Changes to a nanobody designed against a FliG C-terminal domain-containing protein

The starting design was a 118-residue nanobody, and its target was a FliG C-terminal domain-containing protein from Paracoccaceae. All structures and outcomes here were predicted by computer, and none was tested experimentally.

Target sequence: MSAQDESFADGVRKAIFTFAHIHERLNPRDVPKVLREVPQNDLVTALAAALPVPDSDEGRSAEFLLANMSQRMAATLRDEVETRGKVKMKDAESAMAAVVASLRDLVDAGEISLVTDDDEE

Starting nanobody: EVQLQASGGGLVQPGGSLRLSCAASGIDVDDYVMSWYRQAPGKQREVVATILFGDIPDYQDSVEGRFTISRDMAKNTVYLQMNSLKPEDTAVYFCNAEDYFPNGREYWGQGTQVTVSS

Predicted starting complex, target first:
Amino acid sequence: MSAQDESFADGVRKAIFTFAHIHERLNPRDVPKVLREVPQNDLVTALAAALPVPDSDEGRSAEFLLANMSQRMAATLRDEVETRGKVKMKDAESAMAAVVASLRDLVDAGEISLVTDDDEE
Amino acid sequence: EVQLQASGGGLVQPGGSLRLSCAASGIDVDDYVMSWYRQAPGKQREVVATILFGDIPDYQDSVEGRFTISRDMAKNTVYLQMNSLKPEDTAVYFCNAEDYFPNGREYWGQGTQVTVSS
Repeated sequence: MSAQDESFADGVRKAIFTFAHIHERLNPRDVPKVLREVPQNDLVTALAAALPVPDSDEGRSAEFLLANMSQRMAATLRDEVETRGKVKMKDAESAMAAVVASLRDLVDAGEISLVTDDDEE
Repeated sequence: EVQLQASGGGLVQPGGSLRLSCAASGIDVDDYVMSWYRQAPGKQREVVATILFGDIPDYQDSVEGRFTISRDMAKNTVYLQMNSLKPEDTAVYFCNAEDYFPNGREYWGQGTQVTVSS
């Protein structure tokens, strides 16, 4: 990285946003806005894939989402996740991408802003 | 003013059917997590069915396959179709609307009595 601009590499990292980045990049107060827009079957599938791996960034993002919604909604989603059971990798990837797409739509519309390391400082 | 008007309860024989309605004013039912609860005499109120924003339903195990929650956004109304009713379904049924924000507003309708005679 010393030969290339660290600012360029950092800019690429900030431009790449995945489900794993949600717990660090999405403001807790904006979680309900995202959840309202995401296709709910995709939300359940993404959570079902991520919750079994709590020490991954995907797992942290799943718990983050559930911690920042109403108790009734969180309880309902956890029940649906339990019913869904184990999820195939391709379905998990598709569902996580759909959640991110809904989030990106809100960012593009100016409804929410993503947190960066610079903003946190 | 938010109001949830629950109706459609009554007396029915085992195996019968009832359809509960929850007509809302002051809120749009598609902006809330809508649920039906029930409370039998001497028991705690329990959730029976919930319908999320994307119309995905969730049911208590004891009613799954027999009850169907739905919403009609044109009428701003949530329904609970109850089929194959059993004596243990006897309770006062309540409609609930909850905001999806943590600590958001919650609204309750008046109860409607459902009695399934043995």

Numbering is sequential along each chain and follows no antibody scheme. The nanobody sat on a mostly helical surface. In CDR1, Asp31 formed a salt bridge with target Arg36, and Val33 lay against target Met73. CDR2 covered target Gln40, Met73, Thr76 and Leu77, while CDR3 reached target Pro32 and the loop at Met69 and Ser70. Framework Val47 met target Arg72. Each mutant was compared with its parent, the best design at that point.

The first mutant combined E98Y and Y100N in CDR3. Glu98 had rested against target Ser70 and Arg72, while Tyr100 touched target Arg36 and shared a backbone hydrogen bond with Ser70. After these changes, the binder showed a loss in predicted affinity relative to the parent. It could not be placed reliably on the target, and either the lost charge or the lost ring might have mattered.

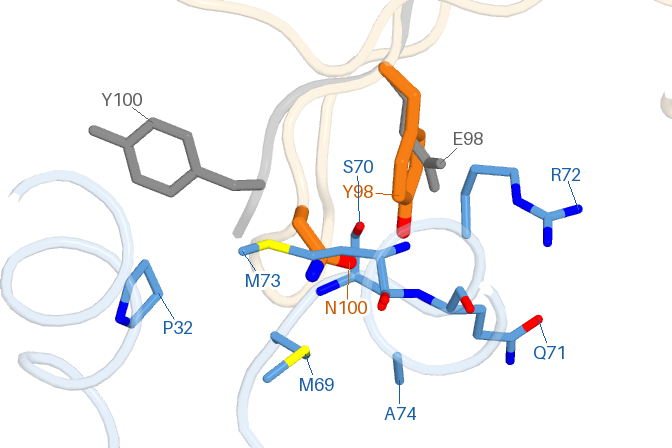
E98Y and Y100N laid onto the parent's pose, with old side chains gray, new ones orange and target residues, including Ser70, Arg72 and Met73, blue. Each close-up shows one of several predicted models, with close polar atoms joined by dashes; a bond that most other predictions lack is treated as absent in the text.

G54S added a small polar side chain in CDR2, where glycine had grazed target Gln40. With it, the binder was predicted to hold the target less firmly. Its placement was uncertain, and so faint an original contact did not explain the loss.

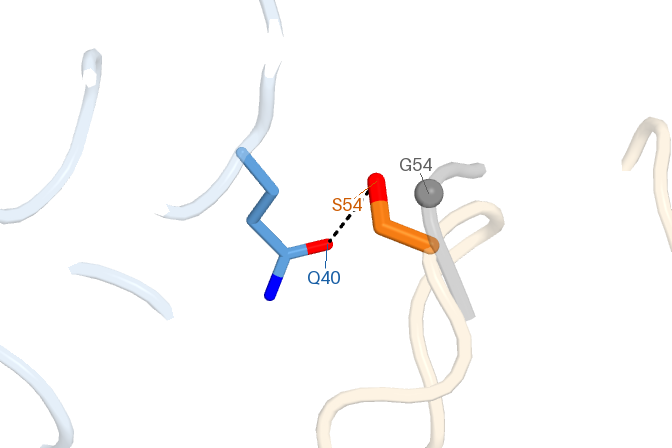
G54S beside target Gln40.

D99Y replaced a CDR3 aspartate that only brushed target Ser70. This mutant was predicted to lose affinity. No dependable complex emerged; perhaps the loop accommodated a small acid more easily than a bulky ring.

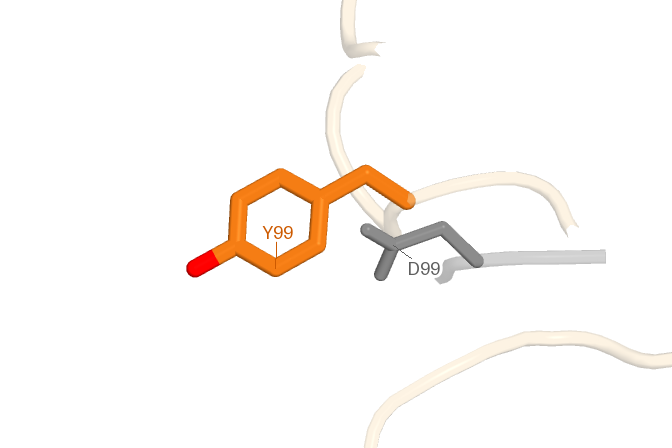
D99Y, with no target residue near enough to be drawn.

E98K reversed the charge beside target Ser70 and Arg72, and F101I removed the ring lying on target Pro32. After both changes, the binder was expected to bind far more loosely. New contacts were unresolved, although repulsion between lysine and target Arg72 was a plausible contributor.

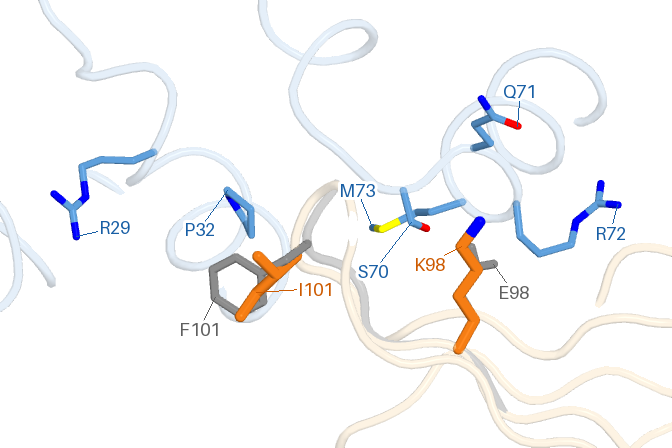
E98K and F101I laid onto the parent's pose near target Pro32, Ser70 and Arg72.

G54S, at the edge of target Gln40, was next paired with G104R, at a CDR3 glycine without a steady target contact. The pair was a large predicted loss for binding and left the binding position unclear. The drop exceeded that of G54S alone, suggesting that the arginine added a cost.

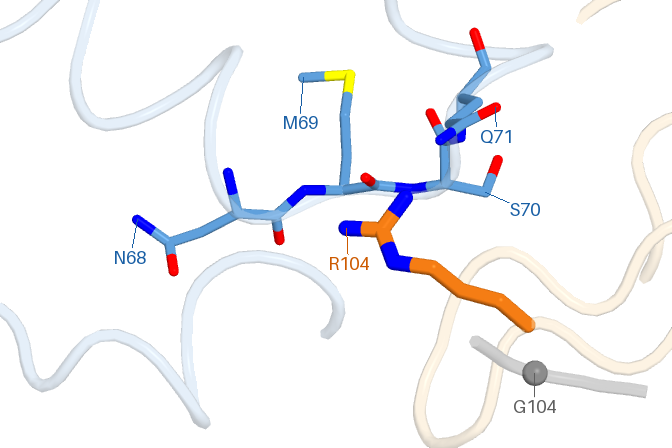
G104R laid onto the parent's pose near target Asn68 through Gln71.

Another mutant joined G104R to P102L, replacing the proline that nestled against target Asn68 and Met69. The computed effect on binding was strongly unfavorable. No reliable arrangement was found. Proline restricts a backbone and glycine frees it, so replacing both may have reshaped CDR3.

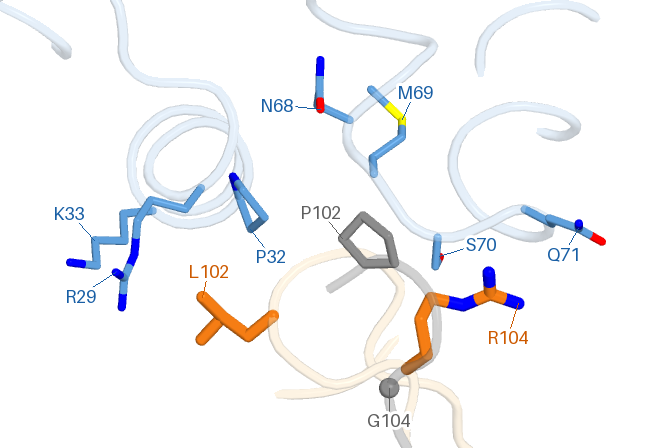
P102L and G104R laid onto the parent's pose near target Pro32, Asn68 and Met69.

E98D shortened the acid touching target Ser70 and Arg72 by one carbon. Afterward, the binder showed lower predicted affinity than the parent. Its contacts could not be assigned, but with the charge unchanged, the result suggested that glutamate's reach mattered.

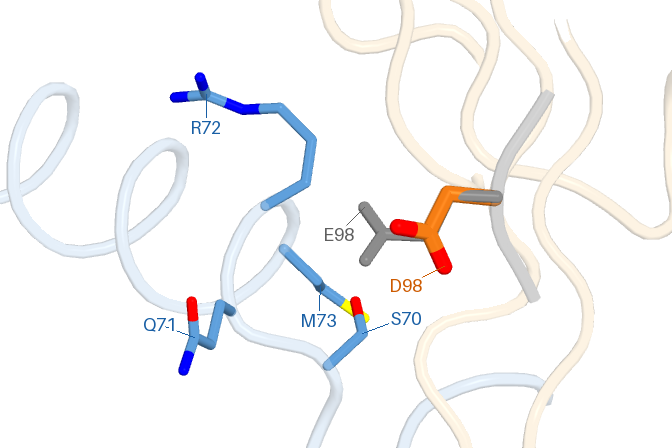
E98D laid onto the parent's pose near target Ser70 and Arg72.

D30S removed a CDR1 acid that skimmed target Arg36, and D58E lengthened a CDR2 acid that touched target Thr76 and Glu80. With both, the modelled binder held the target less firmly. Its position was ill defined. The longer acid may have worsened the crowding of negative charge near target Asp79 and Glu80, though neither change was tested alone.

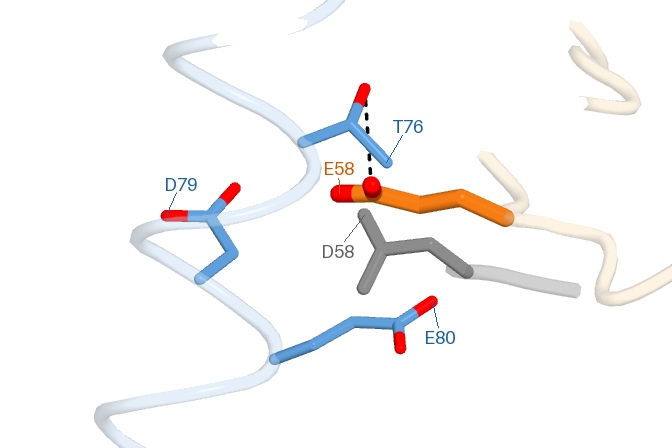
D58E beside target Thr76, Asp79 and Glu80.

F53L and F101G removed two rings, the first lying against target Arg36 and Met73 and the second against target Pro32. The mutant was predicted to gain affinity and became the parent. Leu53 made a backbone hydrogen bond to target Gln40, Gly101 lightly touched target Pro32, Met69 and Ser70, and binder Ile56 gained contact with target Glu80. Less bulk may have let the loops settle differently, but the credit could not be divided.

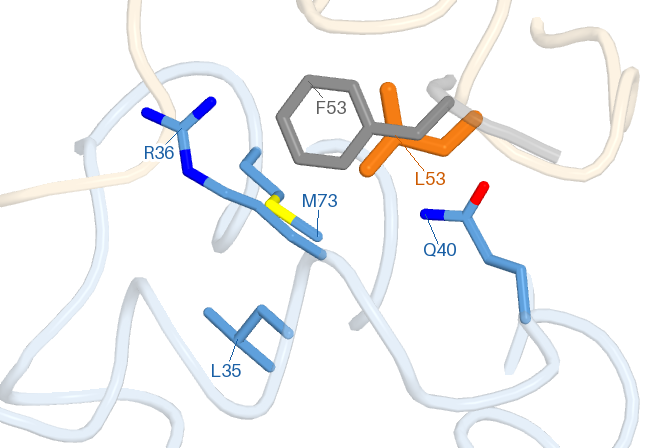
F53L among target Leu35, Arg36, Gln40 and Met73.

On this parent, D58M put an uncharged, hydrophobic side chain where aspartate touched target Thr76, close to the acidic Asp79 and Glu80. The binder was then expected to bind far more loosely. It had no well-defined placement. Removing a like charge might have seemed helpful, and the contacts did not explain why it hurt.

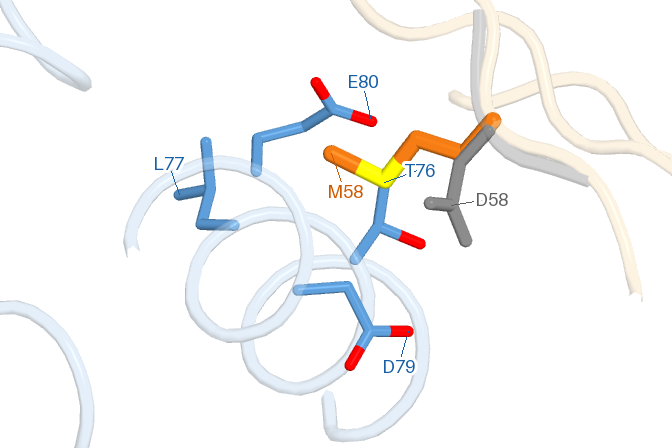
D58M laid onto the parent's pose near target Thr76, Asp79 and Glu80.

D31Y and E98Q removed two acids, Asp31 now only grazing target Arg36 and Glu98 resting on target Ser70. Together they were a large loss for predicted binding. The complex was unresolved; less negative charge facing the target's arginines was one possible cause.

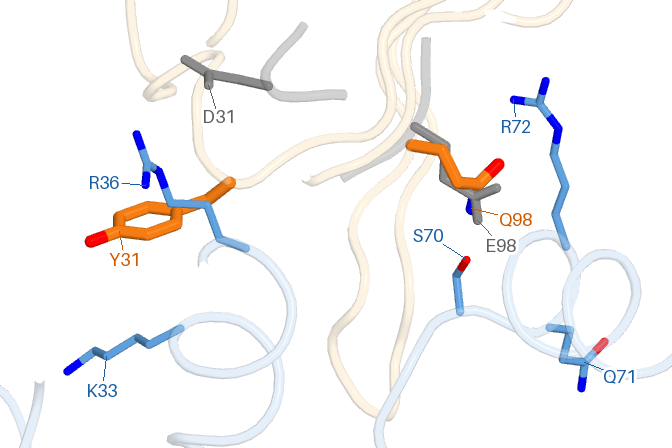
D31Y and E98Q near target Arg36, Ser70 and Arg72.

T50L replaced a CDR2 threonine that hydrogen-bonded to target Arg72 and touched Thr76, while G101I added bulk where glycine skimmed target Pro32, Met69 and Ser70. The predicted effect on binding was strongly unfavorable. No trustworthy structure showed whether the missing hydroxyl, crowding in CDR3 or both were responsible.

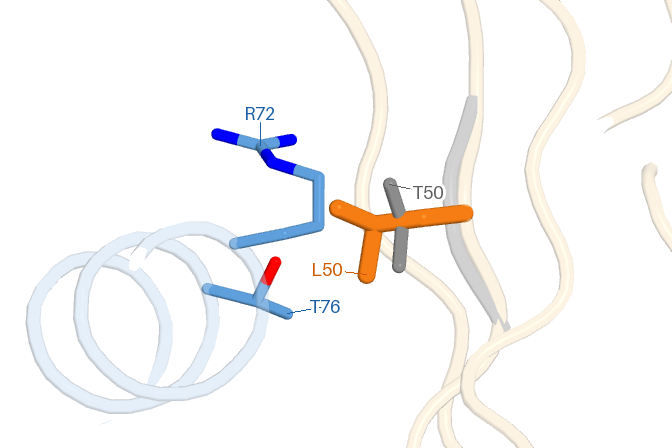
T50L laid onto the parent's pose near target Arg72 and Thr76.

E98H exchanged the glutamate against target Ser70 for histidine. After this change, the binder showed a large drop in computed affinity. Its placement was doubtful. Taken with E98D, this suggested that the position needed both glutamate's length and its acidic tip.

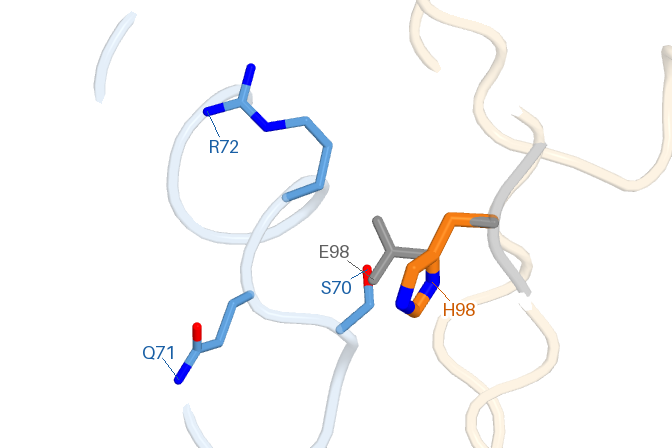
E98H laid onto the parent's pose near target Ser70, Gln71 and Arg72.

D58N and D99Q turned two acids into amides. Asp58 lay against target Thr76, and in this parent Asp99 formed a salt bridge with target Arg36. With the amides, the binder was predicted to hold the target far less firmly. New contacts could not be read, but glutamine cannot form that salt bridge, which may have accounted for part of the loss.

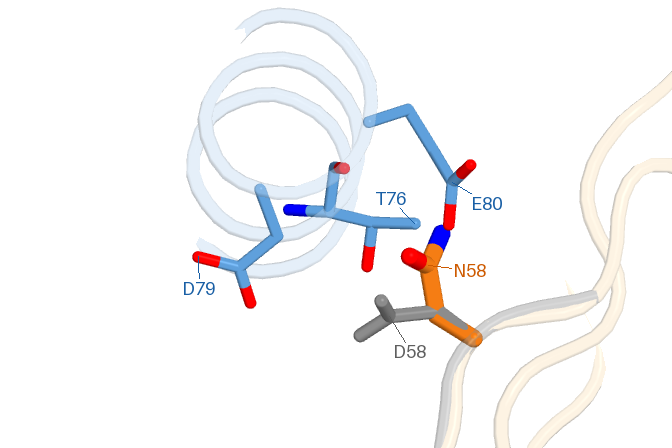
D58N laid onto the parent's pose near target Thr76, Asp79 and Glu80.

D58R placed a positive charge at the Thr76 contact, near target Asp79 and Glu80, and E98Y put a ring beside target Ser70. This mutant was predicted to lose much affinity. No dependable pose supported a new salt bridge, and because Glu98 was also replaced, the arginine's own effect remained unknown.

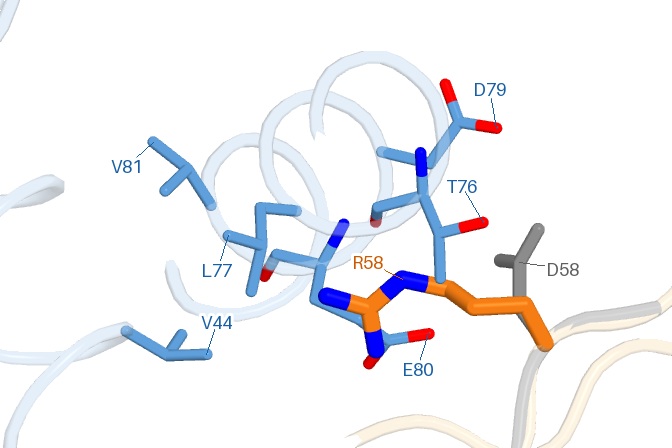
D58R laid onto the parent's pose near target Thr76, Asp79 and Glu80.

Y100S trimmed a tyrosine that now lay against target Pro32, Leu35, Arg36 and Met73, its backbone bonded to that of Ser70. After the change, the binder was expected to bind far more loosely. Its position became uncertain. Serine could in principle keep the backbone bond, so the ring's broad contact was probably what was missed.

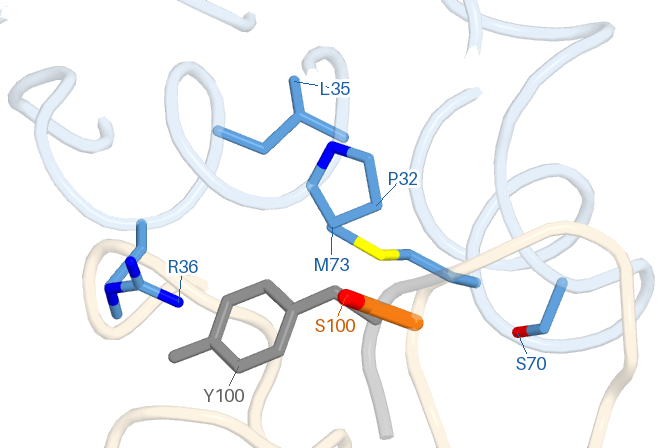
Y100S among target Pro32, Leu35, Arg36, Ser70 and Met73.

L52F enlarged the CDR2 leucine seated against target Gln40, Thr76 and Leu77. It was a large predicted loss for binding. The mutant could not be positioned with confidence, possibly because a wide, rigid ring did not fit the space that leucine had filled.

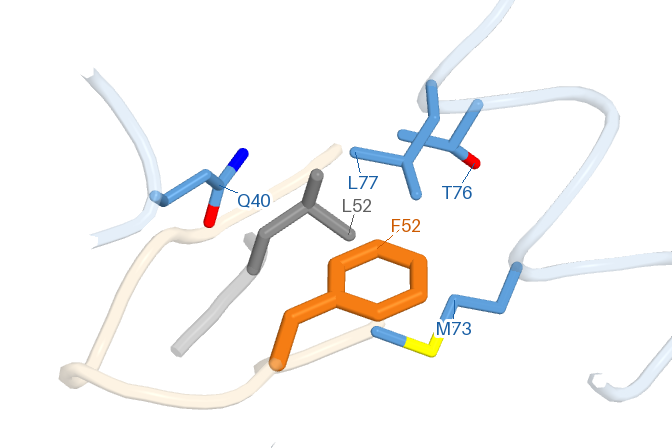
L52F among target Gln40, Met73, Thr76 and Leu77.

P57T replaced a CDR2 proline in glancing contact with target Glu80. The computed effect on binding was strongly favorable, and the mutant became the parent. Thr57 still only brushed Glu80, but binder Thr50 now pressed against target Arg72, and the charge of binder Asp58 was no longer close to target Glu80. The benefit seemed indirect: releasing proline's backbone constraint may have let CDR2 shift and ease the repulsion.

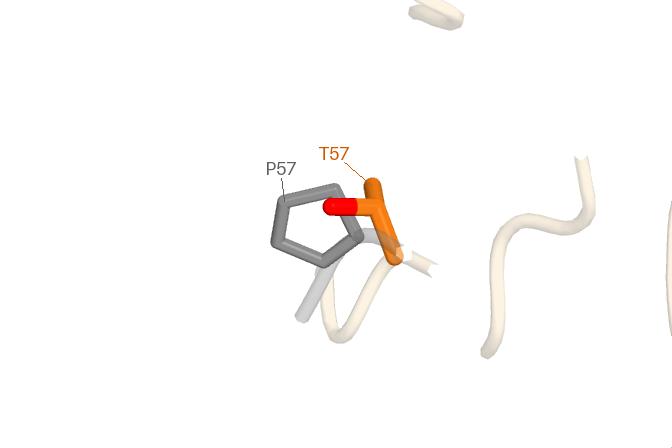
P57T, with no target residue close enough to appear.

L52I moved the branch point of a side chain touching target Gln40, Met73, Thr76 and Leu77, and G54R replaced the glycine grazing Gln40. After both changes, the binder showed a gain in predicted affinity, and they were kept. Ile52 retained the other contacts but left target Gln40, which now took backbone hydrogen bonds from binder Arg54 and Asp55. Binder Leu53 also settled against target Gln40 and Met73. A closer-fitting loop seemed a likelier cause than arginine's charge, although neither change was isolated. Despite the G54S results, position 54 did not strictly require glycine.

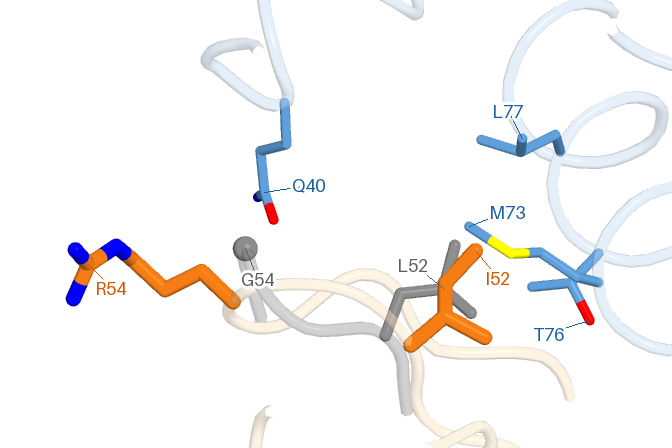
L52I and G54R near target Gln40, Met73, Thr76 and Leu77.

That mutant was the best design overall, carrying L52I, F53L, G54R, P57T and F101G. Its interface was modelled with confidence, and its predicted binding was far better than that of the starting nanobody.

Final nanobody: EVQLQASGGGLVQPGGSLRLSCAASGIDVDDYVMSWYRQAPGKQREVVATIILRDITDYQDSVEGRFTISRDMAKNTVYLQMNSLKPEDTAVYFCNAEDYGPNGREYWGQGTQVTVSS

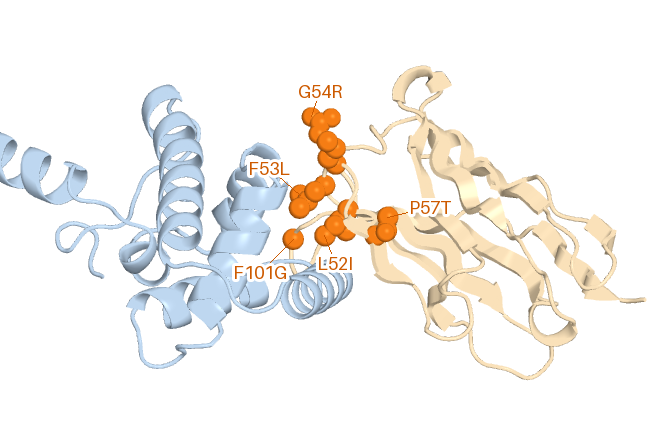
The whole final complex, with the target pale blue, the binder pale orange and side chains that differ from the start as orange spheres.

The predictions favored an interface carried by CDR2 and CDR3. In CDR2, they favored medium-sized aliphatic side chains, with Ile52 against target Met73, Thr76 and Leu77 and Leu53 against target Gln40 and Met73. Binder positions 54 and 55 offered backbone hydrogen bonds to Gln40, and threonine was preferred to proline at 57. Binder Val33, Val47 and Thr50 gathered around target Arg72.

In CDR3, they favored a large ring at Tyr100 across target Pro32, Leu35, Arg36 and Met73, a full-length acid at Glu98 beside target Ser70, and Asp99 paired with target Arg36. Tyr100 and the small Gly101 bonded backbone to backbone with target Ser70, while Pro102 covered target Asn68 and Met69.

The clearest changes to avoid were phenylalanine at binder position 52, serine at 54, tyrosine at 99, loss of the ring at 100 and replacement of Glu98. Isoleucine at 101 and arginine at 104 appeared only in unfavorable pairs. Every mutant replacing Asp58 also lost predicted affinity despite the nearby target acids, so the predictions favored keeping that aspartate and changing the proline beside it.